# Fitting a minibinder to the replication protein A 14 kDa subunit

The site on this target, the replication protein A 14 kDa subunit from Heteroscleromorpha, posed a mixed chemical problem. A helix and its neighboring loops and strands offered aliphatic and aromatic side chains to bury, but among them lay charged groups that needed partners or water. The starting point was a helical minibinder of 63 residues. All structures and binding changes described here came from computational prediction, not from experiment.

Target sequence: MDGPKTRVNFSMLPKHAGQYVCVVGKNLGVGPGGMTLSLETSDQQKMTAHFSKPQKDPLSAYVELVGKVGPDLSLQVERAVSFGSEFDLDAYNEVVQLSAQLPAIFPSSSY

Starting binder: MRKILKSVKAFILMLGDMVEEEKDEKEKEELIKYAQKQAHKVVDIFTYMKAGNLKLLKEKLKQ

In silico complex, binder last:
Amino acid sequence: MDGPKTRVNFSMLPKHAGQYVCVVGKNLGVGPGGMTLSLETSDQQKMTAHFSKPQKDPLSAYVELVGKVGPDLSLQVERAVSFGSEFDLDAYNEVVQLSAQLPAIFPSSSY
Amino acid sequence: MRKILKSVKAFILMLGDMVEEEKDEKEKEELIKYAQKQAHKVVDIFTYMKAGNLKLLKEKLKQ
């Protein structure tokens, strides 16, 4: 699916179960085996990201993850982009919060 | 930094108002599609500017 992915924070995840979303957050560390990542979302909640294969290259302190929301509100990652060592998550979250208030111009793809 | 955030939010709100104020349902459907495209684009531009990722930013601006 090549279309734009909805940018969400943690509070929006239940509405997007089973859908592809874009999450930006702080990398809190990689789990054993390199198959999971703990992420602090832009609304300061902790979630788990799952990878289909071990990550060879370390991701930076801030990351953008595109993936499918699982029923446990984890993310099955398809694509990860490193944002570097600094990123203003609070400013980002303000834009995401506003987008959630305007569903006519920021639609969910299937809900 | 806060000035850019204010401008992005104001632009997004303007797109919402533009759609809400249109009473012709056929024109409104067209405005919604336009507004959705522009809203997504400005949020991507804001995000990649904040990340300092000029390569991704340039790619988004071509769209």

Each candidate was made by substituting binder residues in the best design so far, called the template, and was compared with that template.

## V8F + I12V

On the binder's first helix, Val8 grazed target Val95, and Ile12 packed against target Leu98 and Phe106. The candidate ranked far lower. Phe8 pressed on Val95 and Val12 kept both partners, but binder Phe46 lost target Ala91. The new ring may have crowded the interface, or the shorter valine may have filled it less well.

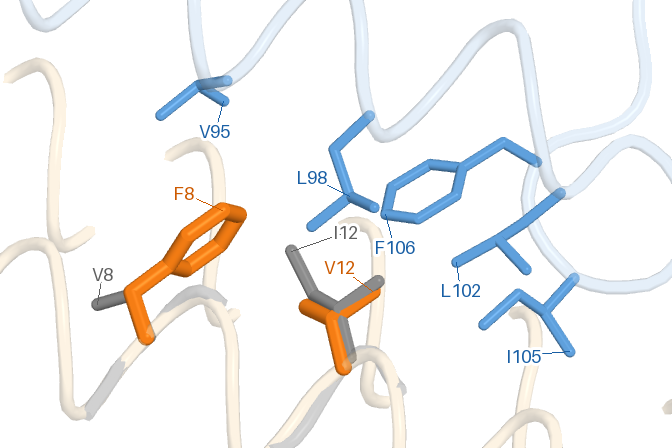
V8F and I12V near target Val95, Leu98 and Phe106, with old side chains gray, new ones orange and target residues blue. Each close-up shows one of several predicted models, with close polar atoms joined by dashes; some don't hold up in repeat predictions, and the text doesn't count them.

## L5Y

Binder Leu5, also on the first helix, lay against target Ala91 and Glu94. With tyrosine there, predicted affinity decreased. The ring only brushed those residues, suggesting a poorer fit than leucine's, and a new salt bridge from binder Arg2 to target Asp88 did not compensate.

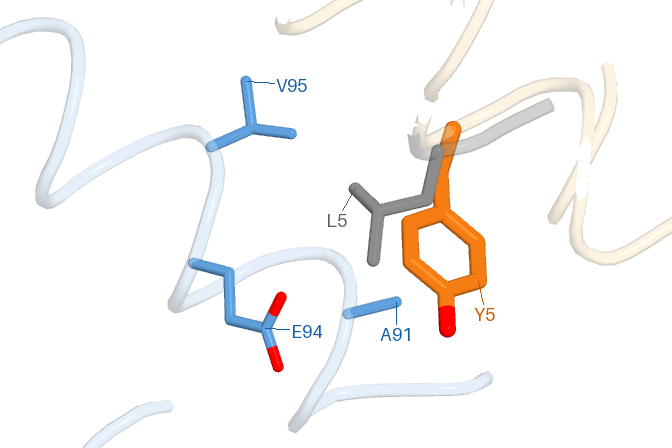
L5Y beside target Ala91, Glu94 and Val95.

## K9Y

One turn along, binder Lys9 formed a salt bridge with target Glu94 and packed on target Leu98. The substitution produced a much poorer predicted binder. Tyr9 hydrogen-bonded to the Glu94 backbone and touched target Glu94, Val95 and Leu98, but could not pair charges. That probably mattered, as may the contacts lost from the second helix to target Phe106 and Pro107.

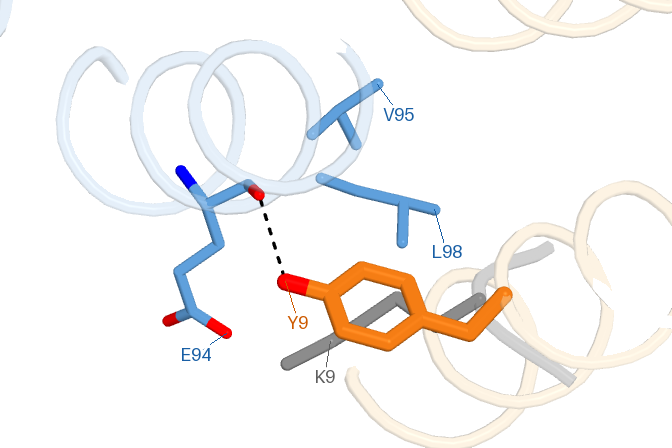
K9Y with target Glu94, Val95 and Leu98.

## L5F + A35E

Binder Leu5 covered target Ala91 and Glu94, while Ala35, on the second helix, rested on target Ile105. This pair ranked far below the template. No reliable pose emerged, so contacts could not explain why. A carboxylate facing isoleucine would plausibly be costly, but the phenylalanine could also have been responsible.

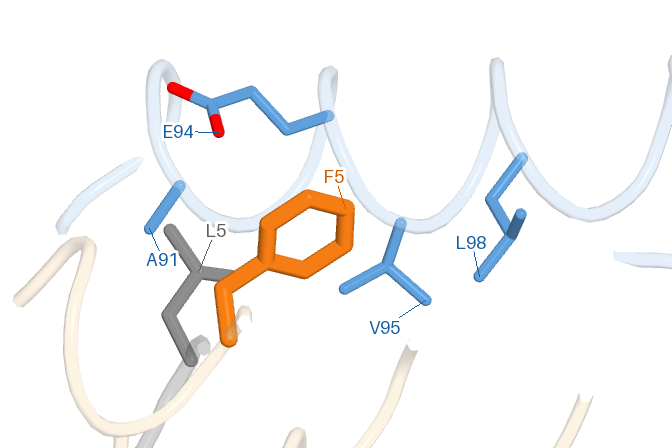
L5F near target Ala91, Glu94, Val95 and Leu98.

## K50N

Lys50, on the binder's second helix, leaned on Phe87 in a target loop. Predicted affinity increased, and the candidate became the template. Asn50 kept Phe87, added packing on target Asp88 and hydrogen-bonded to its backbone, although binder Tyr48 stopped packing on target Glu64. A short amide apparently suited the exposed loop backbone better than a long, flexible amine.

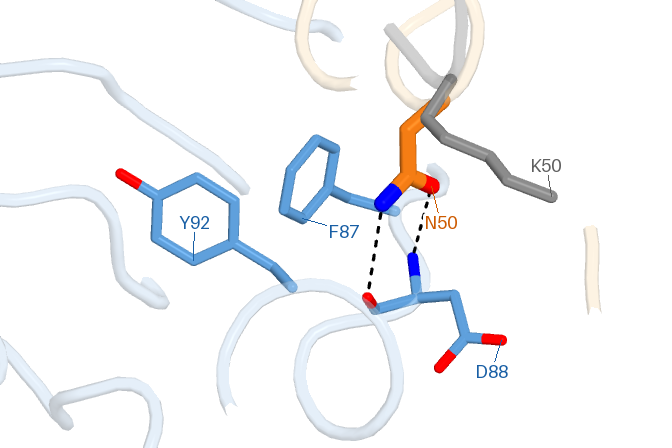
K50N among target Phe87, Asp88 and Tyr92.

## V8T + I32F

Both binder residues made marginal contacts, Val8 with target Val95 and Ile32, on the second helix, with target Ala104. The result was a poorer predicted binder. Phe32 packed on Ala104, while Thr8 remained marginal. The contacts did not explain the decline, though a hydroxyl in nonpolar surroundings might have contributed.

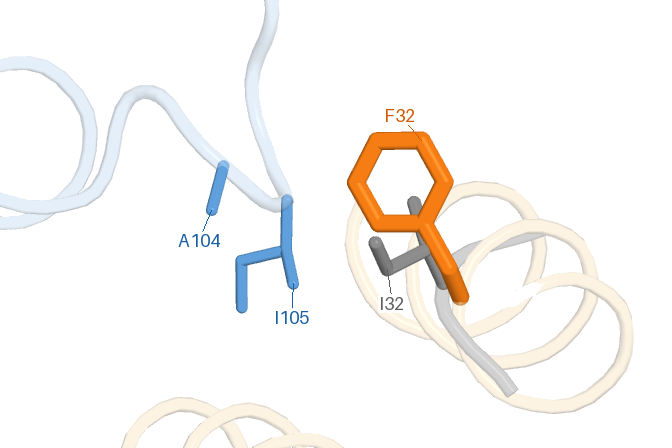
I32F beside target Ala104 and Ile105.

## G16Q + A39G

Gly16 on the binder's first helix scarcely reached target Ile105, and Ala39 on the second packed against target Phe106. The candidate ranked higher, so both substitutions joined K50N in the template. Gln16 lay against target Leu102 and Ile105, whereas Gly39 only skimmed Ile105 and Phe106. Binder Leu13 lost target Leu98, and binder Ala35 lost Ile105. Glutamine may have covered open hydrophobic surface while glycine made room for the loop, but neither was tested alone.

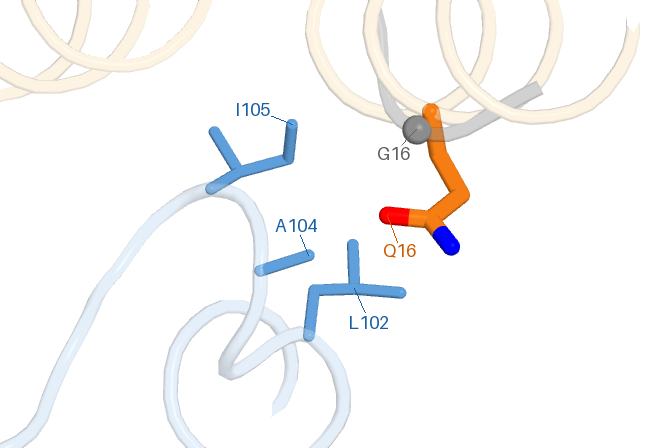
G16Q next to target Leu102, Ala104 and Ile105.

## F46W + N50D

On the second helix, binder Phe46 packed on target Ala91 and Val95, and Asn50 engaged target Phe87 and Asp88. Predicted affinity decreased sharply. Trp46 added target Tyr92 to its contacts, but Asp50 kept only Phe87 and lost the backbone hydrogen bond. Aspartate lacks asparagine's side-chain donor and could have repelled Asp88, although the bulkier tryptophan may have shared the blame.

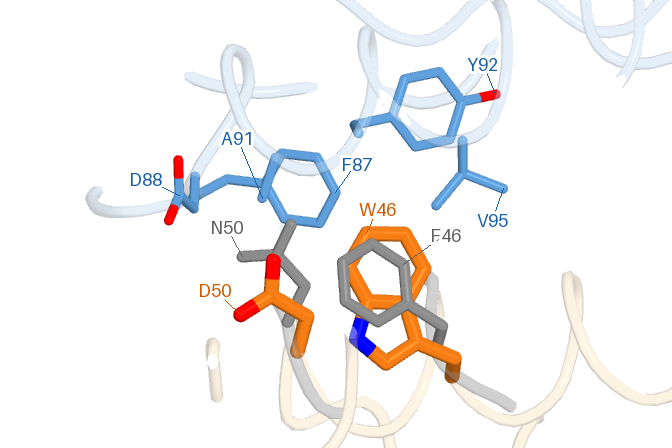
F46W and N50D with target Phe87, Asp88, Ala91, Tyr92 and Val95.

## L5F + F46Y

Binder Leu5 and Phe46 shared target Ala91, with the leucine also touching target Glu94 and the ring touching target Val95. The candidate ranked lower. Tyr46 kept both contacts, while Phe5 left Ala91 and lay across target Glu94, Val95 and Leu98. Binder Arg2 and Lys9 both lost their salt bridges to Glu94, a likely cost whichever substitution caused it.

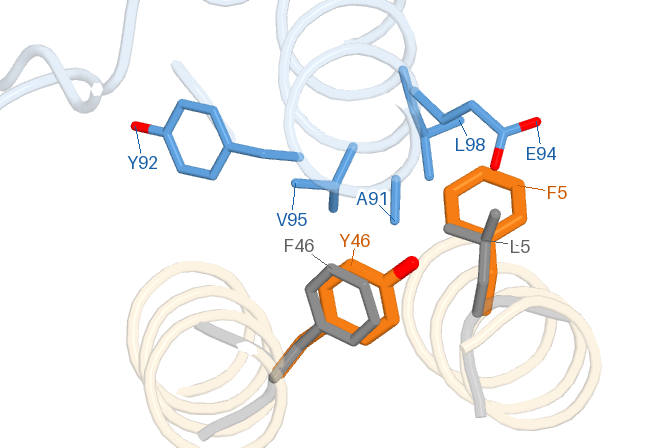
L5F and F46Y around target Ala91, Glu94, Val95 and Leu98.

## I12L + V43P

From different helices, binder Ile12 and Val43 converged on target Phe106, also touching target Leu98 and Val95, respectively. Changing both decreased predicted affinity. The replacements kept all these partners, so the contacts offered no explanation. Proline, which cannot donate a backbone hydrogen bond, may have strained the second helix.

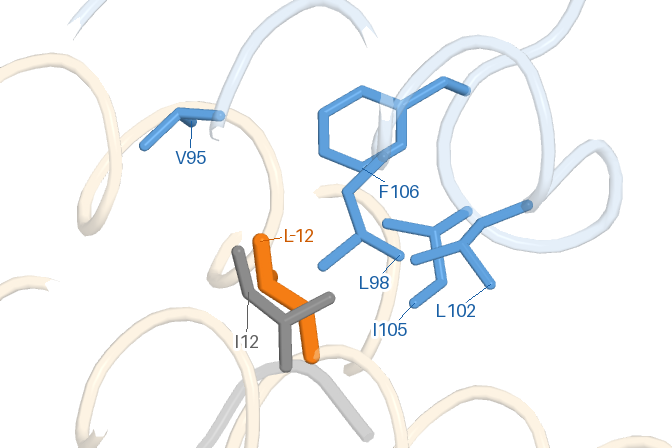
I12L facing target Leu98, Ile105 and Phe106.

## K9A + A51G

Binder Lys9 paired with target Glu94 and packed on target Leu98, while Ala51, on the second helix, sat against target Phe83 and Phe87. This was a far poorer predicted binder. Both smaller residues were left with glancing contacts, the Glu94 salt bridge from position 9 disappeared, and binder Tyr48 lost its hydrogen bond to target Arg7. The damage agreed with K9Y, though removing the methyl group at 51 may have added to it.

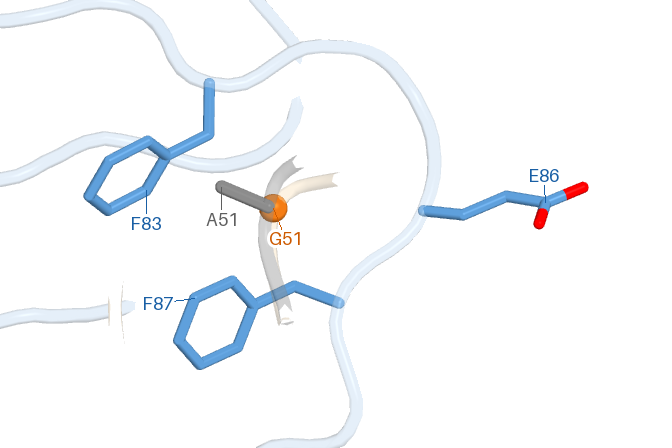
A51G near target Phe83, Glu86 and Phe87.

## I4L

Ile4, on the binder's first helix, had no consistent contact with the target. Its isomer nevertheless ranked lower. Leu4 was equally detached, and binder Tyr48 even gained a hydrogen bond to target Glu64, leaving the result unexplained by contacts.

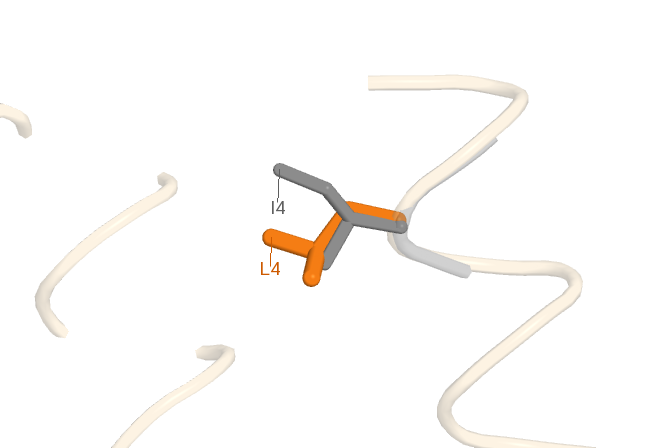
I4L, with no target residue close enough to draw.

## H40V

Binder His40, on the second helix, packed against Pro4 near the target's N-terminus. Predicted affinity decreased greatly. Val40 found no stable partner, the pose shifted, and binder Tyr48 lost its hydrogen bond to target Arg7. Stacking of the flat imidazole on proline may have helped hold the binder in position.

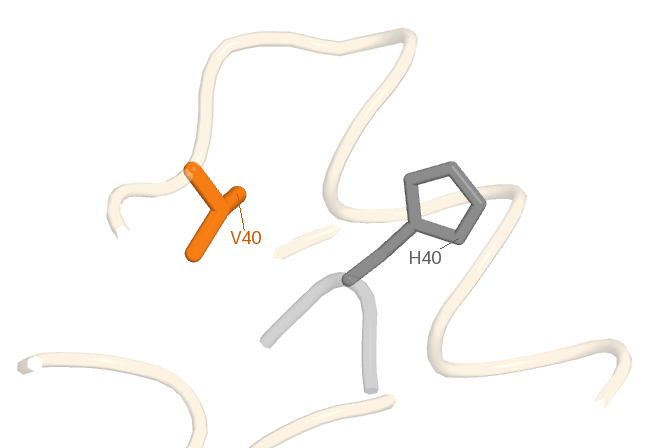
H40V with the old binder laid onto the new pose and no target residue close enough to draw.

## L15S

Leu15, on the binder's first helix, had only a light touch on target Ile105. Serine there ranked far lower, and the complex could not be modelled with confidence. So slight a contact hardly accounted for this; the leucine may instead have supported the binder's own hydrophobic core.

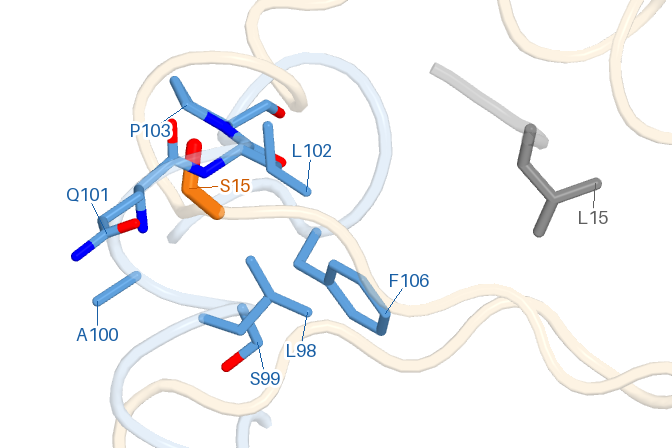
L15S laid onto the earlier design's pose, near target Leu98, Leu102 and Phe106.

## L5H + L56M

Binder Leu5 packed on target Ala91 and Glu94, and Leu56, on the third helix, grazed target Val81. The combination was a poorer predicted binder. His5 kept both partners and hydrogen-bonded to Glu94, but binder Arg2 lost its salt bridge there, and Met56 made no lasting contact. Trading an ion pair for a hydrogen bond was possibly unfavorable.

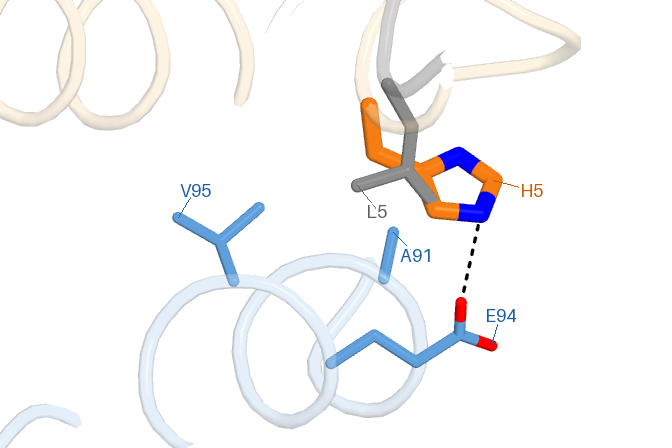
L5H beside target Ala91, Glu94 and Val95.

## R2V + Y48D

Binder Arg2 formed a salt bridge with target Glu94, while Tyr48 hydrogen-bonded to target Arg7 and packed on target Phe83. Predicted affinity decreased. Neither replacement held a steady contact, and either loss could have mattered. Aspartate was presumably too short to reach Arg7, despite its complementary charge.

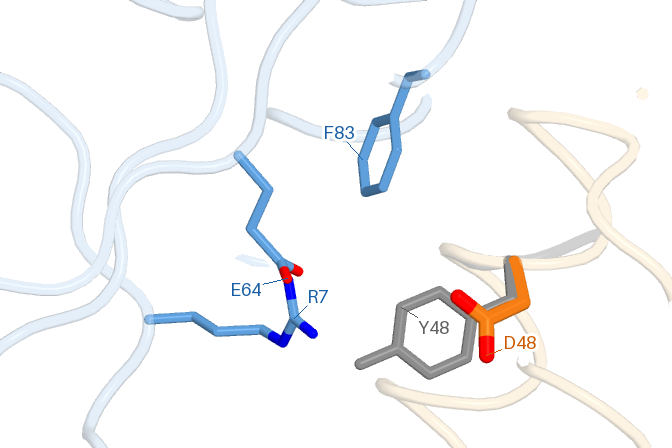
Y48D with target Arg7, Glu64 and Phe83.

## I12L + G39A

Binder Ile12 packed on target Leu98 and Phe106, and Gly39 lightly touched target Ile105 and Phe106. The candidate ranked far lower. Leu12 added Ile105, and Ala39 packed on both loop residues, so more contact brought no benefit. Restoring the methyl group may have crowded the loop, but I12L was never tested alone and could also have contributed.

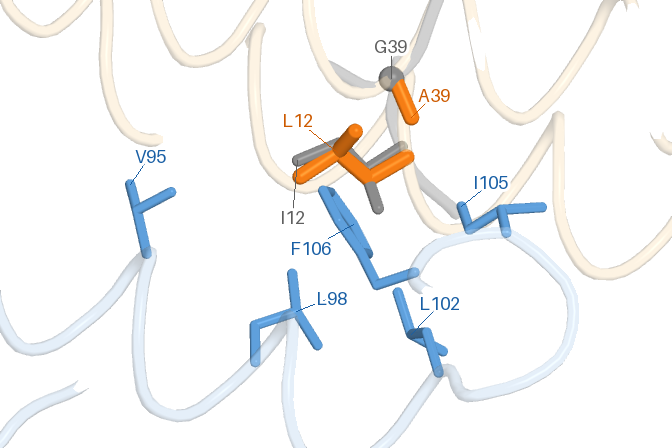
I12L and G39A around target Leu98, Ile105 and Phe106.

## The resulting design

The best design carried G16Q, A39G and K50N. It ranked far higher than the start, and its interface was predicted with confidence.

Final binder: MRKILKSVKAFILMLQDMVEEEKDEKEKEELIKYAQKQGHKVVDIFTYMNAGNLKLLKEKLKQ

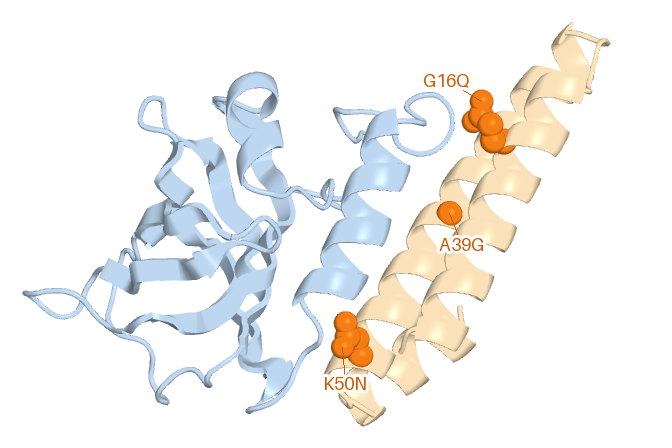
The whole final complex, with the target pale blue, the binder pale orange and side chains that differ from the start as orange spheres.

## What this target wants

The predictions favor a hydrophobic center of moderate bulk, with binder Leu5, Ile12, Val43 and Phe46 covering target Ala91, Val95, Leu98 and Phe106. Around it they favor matched charges: binder Arg2 and especially Lys9 at target Glu94, and binder Asp44, along with the Tyr48 hydrogen bond, at target Arg7. Binder Thr47 and Ala51 fit against target Phe83 and Phe87, though Asp44 and Thr47 were never varied.

At the loops, the models prefer binder amides: Asn50 at the backbone of target Asp88, the unvaried Gln36 at that of target Ala104, and Gln16, in combination with Gly39, over target Leu102 and Ile105. They also favor keeping binder His40 against target Pro4, and binder Leu15 despite its scant contact.

The predictions discourage rings at binder position 5 and replacing the lysine at 9. From paired substitutions, they more tentatively discourage acids at 35, 48 or 50, proline at 43 and larger rings at 46. Extra contacts alone were no guarantee of higher predicted affinity.